# Swapping side chains on a nanobody against a bacterial ferredoxin

The target is the ferredoxin subunit of bacterial 3-phenylpropionate/trans-cinnamate dioxygenase.

Target sequence: MTDWIDTVAFDEIDDEDVVRFDHAGRTFAIYRVDDEVYASDGLCTHEHVHLCDGLVMGHVIECPKHNGRFDVRDGRPLGAPVCEKLRTYPARVEGGRVLIEI

Starting nanobody, numbered sequentially: QVQLVESGGGSVQAGGSLRLSCVASGDTSSIVAMGWFRQAPGKEREGVAALRTFTGKTYYADSVKGRFTVSLDNAKNTVYLQMNSLKPEDTALYYCAAAEVRYGSLLRVSSYDYWGQGTQVTVSA

Folding the sequences together gives this model.
Amino acid sequence: MTDWIDTVAFDEIDDEDVVRFDHAGRTFAIYRVDDEVYASDGLCTHEHVHLCDGLVMGHVIECPKHNGRFDVRDGRPLGAPVCEKLRTYPARVEGGRVLIEI
Amino acid sequence: QVQLVESGGGSVQAGGSLRLSCVASGDTSSIVAMGWFRQAPGKEREGVAALRTFTGKTYYADSVKGRFTVSLDNAKNTVYLQMNSLKPEDTALYYCAAAEVRYGSLLRVSSYDYWGQGTQVTVSA
């Protein structure tokens, strides 16, 4: 059983961009690509740096320190140096707000 | 702690240009974004332009796109706002801001931890 939680206004995330969201001692990254939203754990699996400080290019998030890349849709690693999948969470826009299911 | 000092404000006729500067000092190593805001009399402070210090990505309010350019000189810890084609509605007190964590839009006041004193820009018709 999981809950949908309210995170951030959709309009507060620019296109092809990412913001940080913290909840209950956990940190998450919330992405916007076109009119779609995605969510993942907030820390890169290779290094424990915040993905919200990285670069979004299409559906790819690039980690700020070591340029590891993941697909934001499913968290799959897109080559070295990262090899461990990034955990993702269902996300949707409702009433102008981004909700994620954790 | 981070201190921000703006300069470059002044009076100019419509159609003119100004370049604002903001020098950051103190413990700047944790700053992830810097931005420019403005507040006209009787109005709320609004975001104008911002940039991410790590990636260089820039953000602009719709009202200034194509006219204003934000940039960063890392060597001088200085962020600039080049304002071209100025209009009377650009008249405001302009503030520099810096953020340690990115929680939301970089054009929202609530995203920023440190603020300068402001520099006045006045654009006459």
């Amino acid at each position: 059983m999981t809950d949908w939680i309210d995170t951030v206004a959709f309009d507060e995330i620019d296109d092809e961009d990412v913001v940080r969201f913290d909840h209950a001692g956990r940190t998450f990254a919330i992405y916007r690509v076109d009119d779609e939203v995605y969510a993942s754990d907030g820390l890169c699996t290779h290094e424990h740096v915040h993905l919200c400080d990285g670069l979004v290019m299409g559906h790819v998030i690039e980690c700020p320190k070591h340029n590891g890349r993941f697909d934001v849709r499913d968290g799959r690693p897109l080559g070295a140096p990262v090899c461990e999948k990034l955990r993702t969470y269902p996300a949707r826009v409702e009433g102008g707000r981004v909700l994620i299911e954790i | 702690q981070v201190q921000l000092v703006e300069s470059g404000g002044g009076s100019v006729q419509a159609g003119g240009s100004l370049r604002l500067s903001c020098v950051a000092s103190g413990d700047t190593s944790s700053i992830v974004a810097m931005g420019w805001f403005r507040q006209a009399p009787g109005k709320e402070r609004e975001g104008v332009a911002a940039l991410r210090t790590f990636t260089g990505k820039t953000y602009y309010a719709d009202s200034v796109k194509g006219r204003f350019t934000v940039s960063l000189d890392n060597a001088k810890n200085t962020v600039y706002l080049q304002m071209n084609s100025l209009k009377p509605e650009d008249t405001a007190l302009y503030y520099c801001a810096a953020a340690e964590v990115r929680y939301g839009s970089l054009l929202r006041v609530s995203s920023y931890d440190y603020w300068g004193q402001g520099t006045q820009v006045t654009v006459s018709a």

All structures and binding effects here are model predictions, so experiments could tell a different story.

## R52Q + F54T + R102A + Y103F

Do these swaps enhance predicted binding?

Result: No, they greatly reduce it. In the starting nanobody, R52 (CDR2) and R102 (CDR3) form salt bridges with target D17, F54 rests on target P64, and Y103 hydrogen-bonds to target D22. The variant has no reliable pose, but removing two positive charges from an acidic site is a plausible cause.

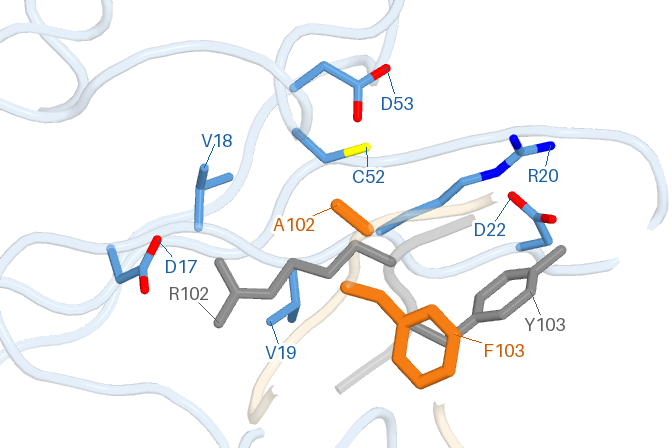
R102A and Y103F laid onto the earlier pose near target D17, R20 and D22, with old side chains gray, new ones orange and target residues blue. Here and below, any dashes link polar atoms that lie close in one sampled model; the discussion ignores those that don't recur across predictions.

## R52W + Y59K

Would a colleague be right to expect poorer binding from this pair?

Result: Yes, predicted binding falls. Binder R52 and Y59 both bond to target D17, and R52 also reaches the backbone of target C52, D53 and G54. Bulky, neutral tryptophan seems ill suited to that job, though the new pose is too uncertain to tell. The start remains the running best.

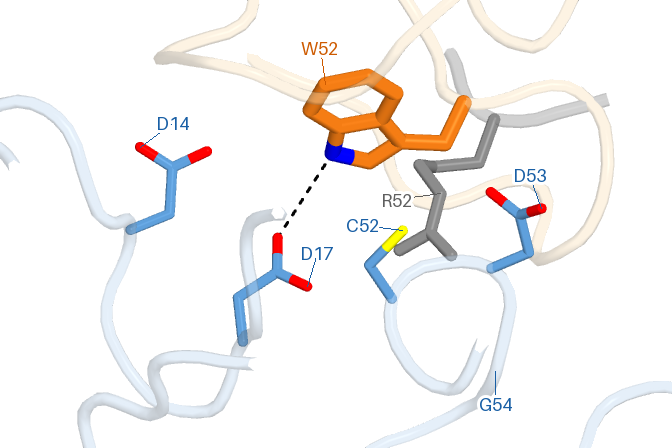
R52W near target D17, C52, D53 and G54.

## T55V + K57R

Is this design expected to keep, gain or lose binding?

Result: It is likely to gain a great deal, and becomes the running best. In CDR2, R57 keeps lysine's salt bridge to target D17 and its bonds to the D15 and E16 backbone, while also lying against D17. V55 only grazes target D53 and G54, where threonine leaned on L55. These modest changes don't explain so large a gain.

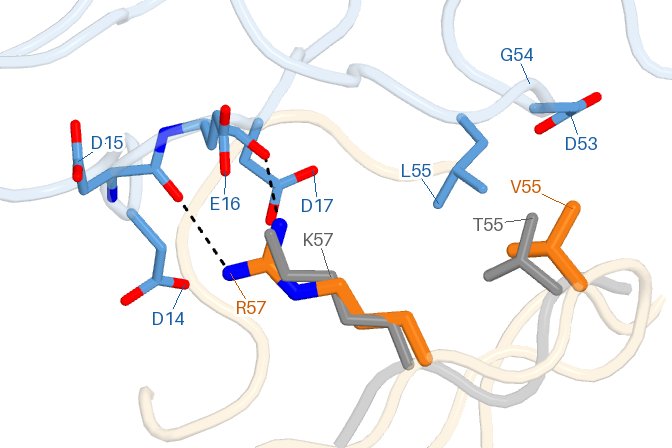
T55V and K57R beside target D15, E16, D17 and L55.

## R52S + Y103H + G104D + S105G

Which is predicted to bind more tightly, this variant or the running best?

Result: The running best, by far. Serine at 52 cannot form the salt bridge to target D17, and D104 puts a negative charge where glycine sat near target E12. The swaps also replace Y103, which bonds to target D22, and S105, which holds E12. With no dependable pose, the blame stays shared.

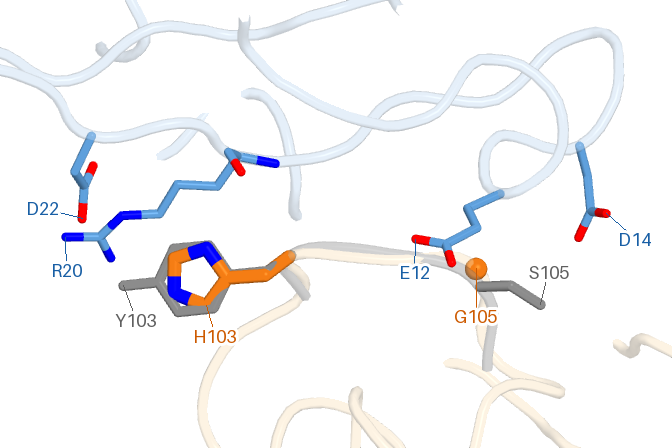
Y103H and S105G near target E12, R20 and D22.

## R52K + R102H

Would these swaps be expected to raise or lower binding?

Result: Raise it, most likely, and both carry forward. K52 preserves the salt bridge to target D17 and the bonds to the C52 and G54 backbone. H102 gives up arginine's salt bridge but still bonds to the backbone of target V18 and R20, and now nestles against V19. Position 102 apparently needs no full charge when 52 supplies one.

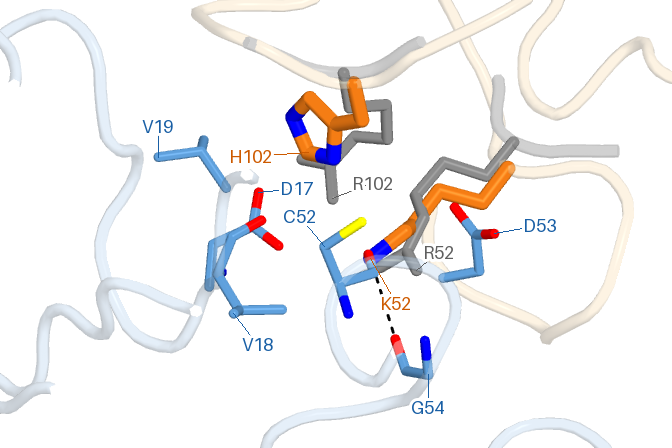
R52K and R102H among target D17, V18, V19 and C52.

## R57K + G104A

Does this pair improve predicted binding?

Result: No, it is about unchanged. K57 loses the salt bridge to target D17 and moves its backbone bond from D15 to E16. A104, like glycine, just brushes target E12 and V19. Both positions seem to have some latitude, but neither swap is kept.

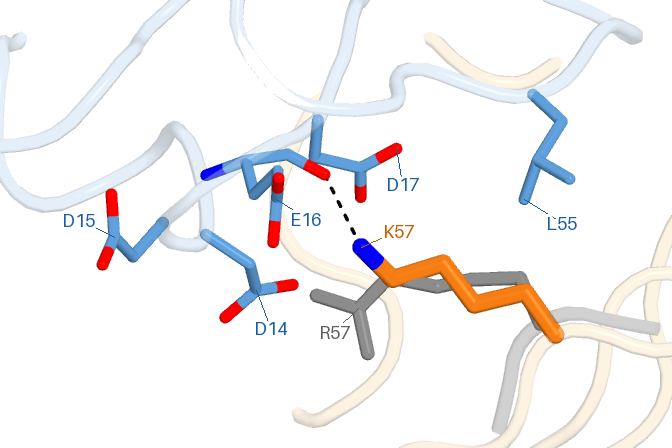
R57K beside target D15, E16 and D17.

## V55T + R57K

Is it fair to suspect that this variant binds more poorly than the running best?

Result: Yes, the prediction is much poorer. In the running best, V55 sits against target G54, L55 and P64. Threonine loses P64, and K57 merely rests against target D17. Since R57K was tolerated alongside G104A, the likelier culprit is threonine, which puts a hydroxyl against a nonpolar patch.

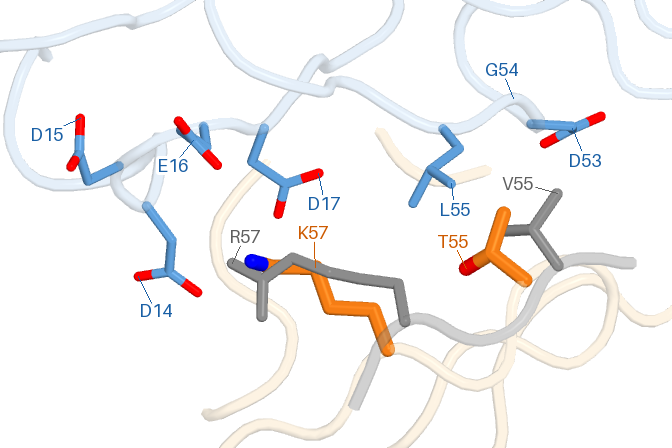
V55T and R57K near target D17, G54 and L55.

## V55M + Y59F + G104L + R108L

Should we expect binding to be kept, gained or lost?

Result: Likely kept at about the same level, so the running best stands. M55 covers valine's patch and extends to target E62, while L104 settles against target E12. F59 loses the hydrogen bond to target D17 and L108 the salt bridge to E12, though both stay in contact. Extra packing may offset the missing polar bonds.

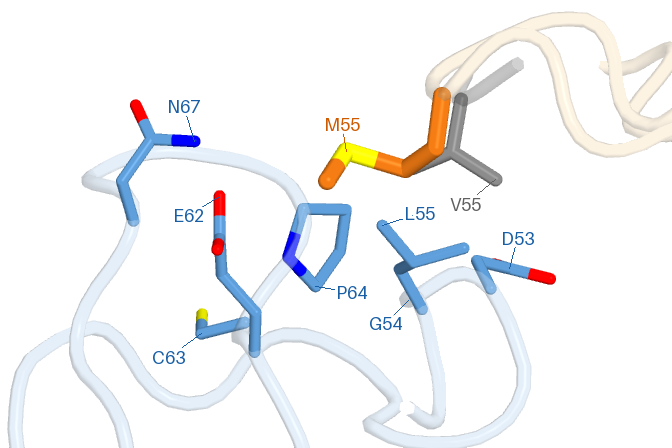
V55M against target G54, L55, E62 and P64.

## F54L + R57K + A99L + S111N

Between this design and the running best, which is modelled as the tighter binder?

Result: This design, which takes over with all four swaps. L54 touches target P64 as well as D53, and N111 in CDR3 gains a hydrogen bond to target E12 where serine had no steady contact. K57 again drops the D17 salt bridge, and position 99 makes no lasting contact either way. L54 and N111 are plausible contributors, but neither is tested alone.

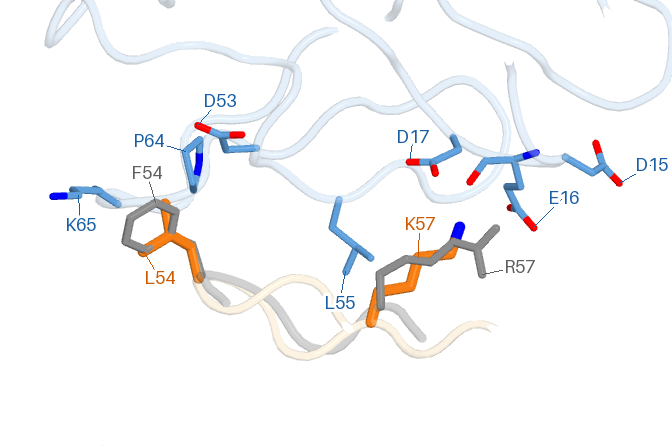
F54L and R57K near target E16, D53, L55 and P64.

## K57R + Y59I + H102S + Y103Q

Would this set be expected to push binding up or down?

Result: Down, most likely. R57 restores its salt bridge to target D17, but I59 loses touch with that residue. S102 keeps only the main-chain pairing with target R20, giving up V18, V19 and C52, and Q103 makes no bond to D22. Losing three rings seems to cost more than the salt bridge returns.

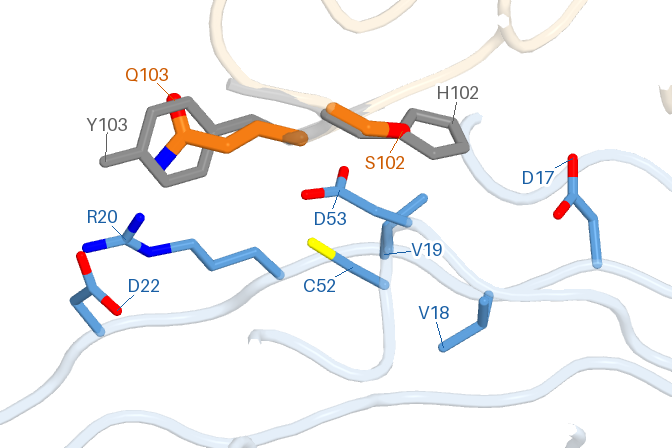
H102S and Y103Q near target V18, V19, R20 and D22.

## Y103H + G104H

Do two histidines here strengthen predicted binding?

Result: No, they weaken it. H103 still lies along target R20 and bonds to its backbone, but loses tyrosine's bond to D22, perhaps because it is shorter. H104 leans on target E12, while binder N111 lets go of that residue.

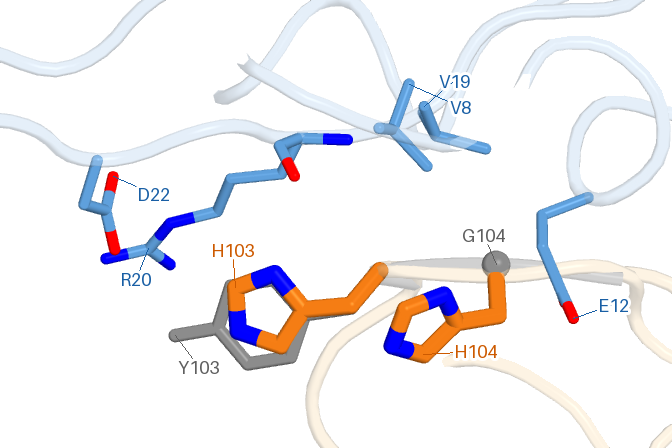
Y103H and G104H near target E12, R20 and D22.

## Y103V + N111E

Would a skeptic be right to predict weaker binding here?

Result: Yes, the model agrees. V103 touches target R20 but has no group to offer D22. E111 loses asparagine's hydrogen bond to target E12, as one might expect when two carboxylates repel.

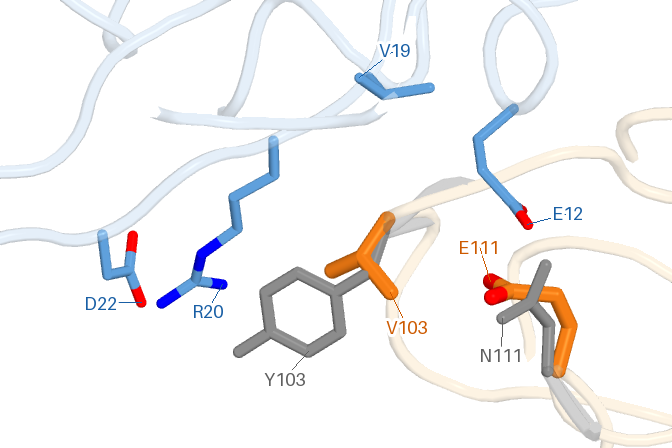
Y103V and N111E near target E12, R20 and D22.

## V55E + S105G

Is binding expected to hold, grow or shrink?

Result: It is likely to shrink sharply. E55 loses valine's contact with target P64 and brings a negative charge close to target E62. G105 keeps the main-chain bonds to target E12 but lacks serine's hydroxyl for D14. Repulsion at 55 is a reasonable suspect, and a regained salt bridge from binder K57 to D17 does not rescue the design.

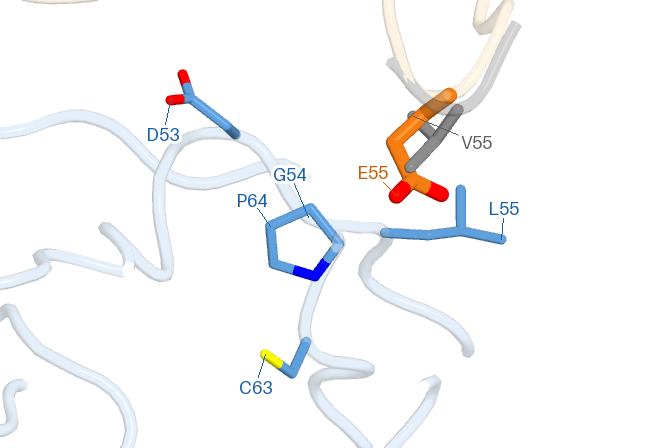
V55E beside target G54, L55 and P64.

## Y103G + G104N

Which has the stronger predicted binding, this variant or the running best?

Result: The running best, by a wide margin. Removing the tyrosine side chain forfeits its contacts with target R20 and D22. N104 moves against V19 and R20, and binder H102 picks up target H50 and D53, suggesting a rearranged loop. Meanwhile binder K57 loses its hold on target E16 and L55.

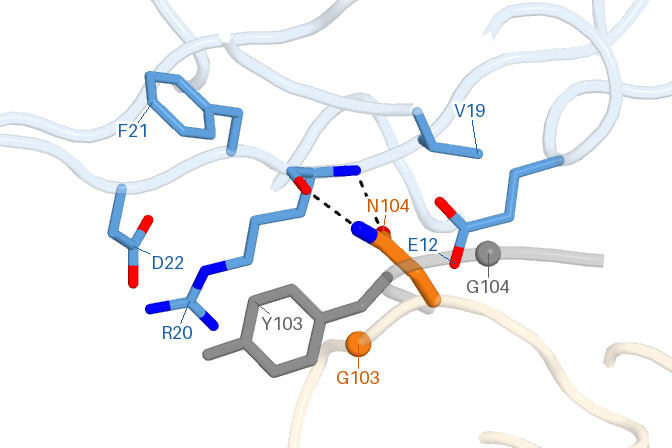
Y103G and G104N near target V19, R20 and D22.

## V32W + L54M + S105T + R108E

Are these swaps expected to raise binding or lower it?

Result: Lower it a lot, most likely. In the running best, V32 (CDR1) and L54 flank target D53, while S105 and R108 grip target E12. The variant cannot be placed with confidence. R108E turns a salt bridge into probable repulsion, and tryptophan may crowd D53.

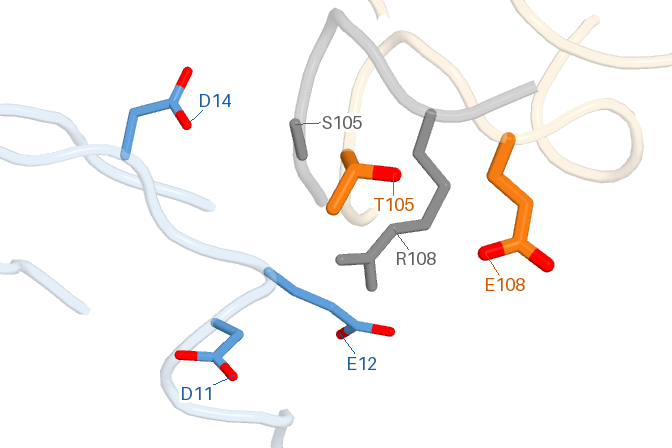
S105T and R108E near target D11, E12 and D14.

## L54M + H102Y + L106Y + N111H

Does this combination boost predicted binding?

Result: No, it cuts it severely. Y102 touches target C52 but loses histidine's contacts along V18, V19 and R20. Y106 drops leucine's main-chain bond to target D14, H111 lets go of E12, and M54 keeps P64 but not D53. The larger rings may be pushing CDR3 out of register.

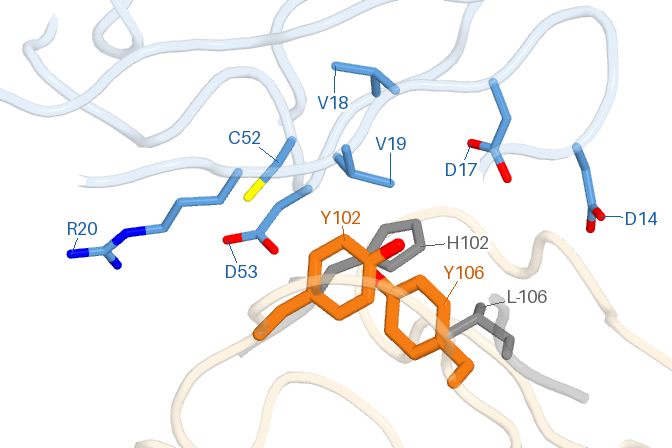
H102Y and L106Y near target D14, V18, R20 and C52.

## G104R + L106F

Is a colleague justified in expecting this variant to trail the running best?

Result: Yes, it is predicted to trail far behind. R104 lies against target E12 without forming a salt bridge, and binder S105 and N111 each lose a bond to E12. F106 only skims target D14, without leucine's main-chain bond. As leucine was tolerated at 104, bulk there is probably not the whole explanation.

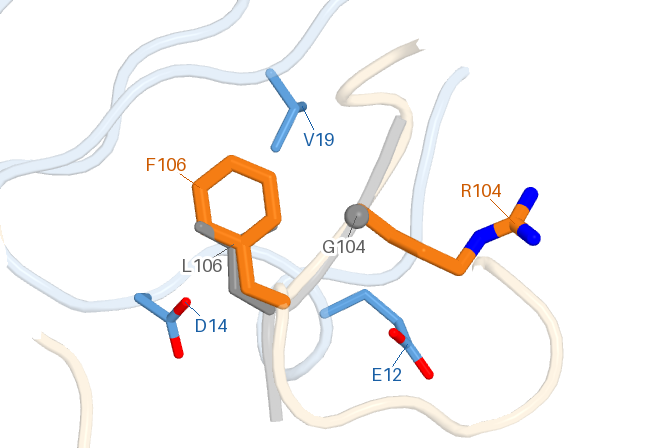
G104R and L106F near target E12, D14 and V19.

## What this target wants

The best design overall carries R52K + F54L + T55V + A99L + R102H + S111N, with position 57 back at lysine. It has a confidently modelled interface and is predicted to bind far better than the start.

Final sequence: QVQLVESGGGSVQAGGSLRLSCVASGDTSSIVAMGWFRQAPGKEREGVAALKTLVGKTYYADSVKGRFTVSLDNAKNTVYLQMNSLKPEDTALYYCAALEVHYGSLLRVSNYDYWGQGTQVTVSA

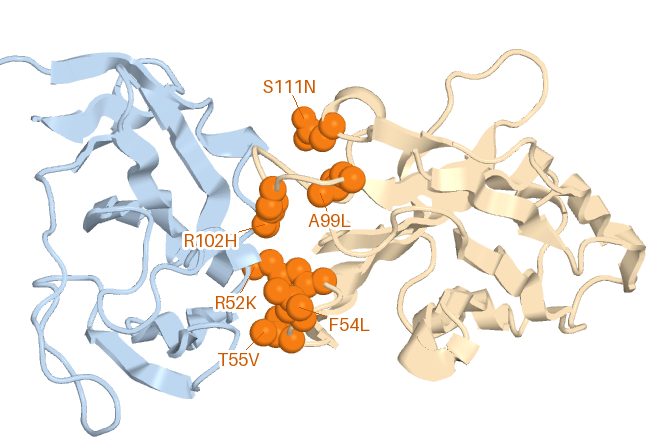
The final complex, with the target pale blue, the binder pale orange and side chains that differ from the start as orange spheres.

Swaps always came in groups, so each preference is an inference. In CDR2, the predictions favor a positive side chain at 52 for target D17 and the nearby backbone, with either lysine or arginine at 57. They favor nonpolar residues against target L55 and P64: leucine at 54, and valine or perhaps methionine at 55.

In CDR3, they favor histidine at 102 along target V18 to R20, and tyrosine at 103 spanning R20 and D22. Every design that replaces that tyrosine scores lower. Binder S105, L106, R108 and N111 hold target E12 and D14, although leucine at 108, like phenylalanine at 59, is tolerated in one combination. Position 104 accepts glycine, alanine or leucine.

The predictions argue against a neutral residue at 52, threonine at 55, aromatic rings at 106, and polar or charged side chains at 104. They also disfavor acidic residues at 55, 108 or 111, where the target has negative charges of its own close by.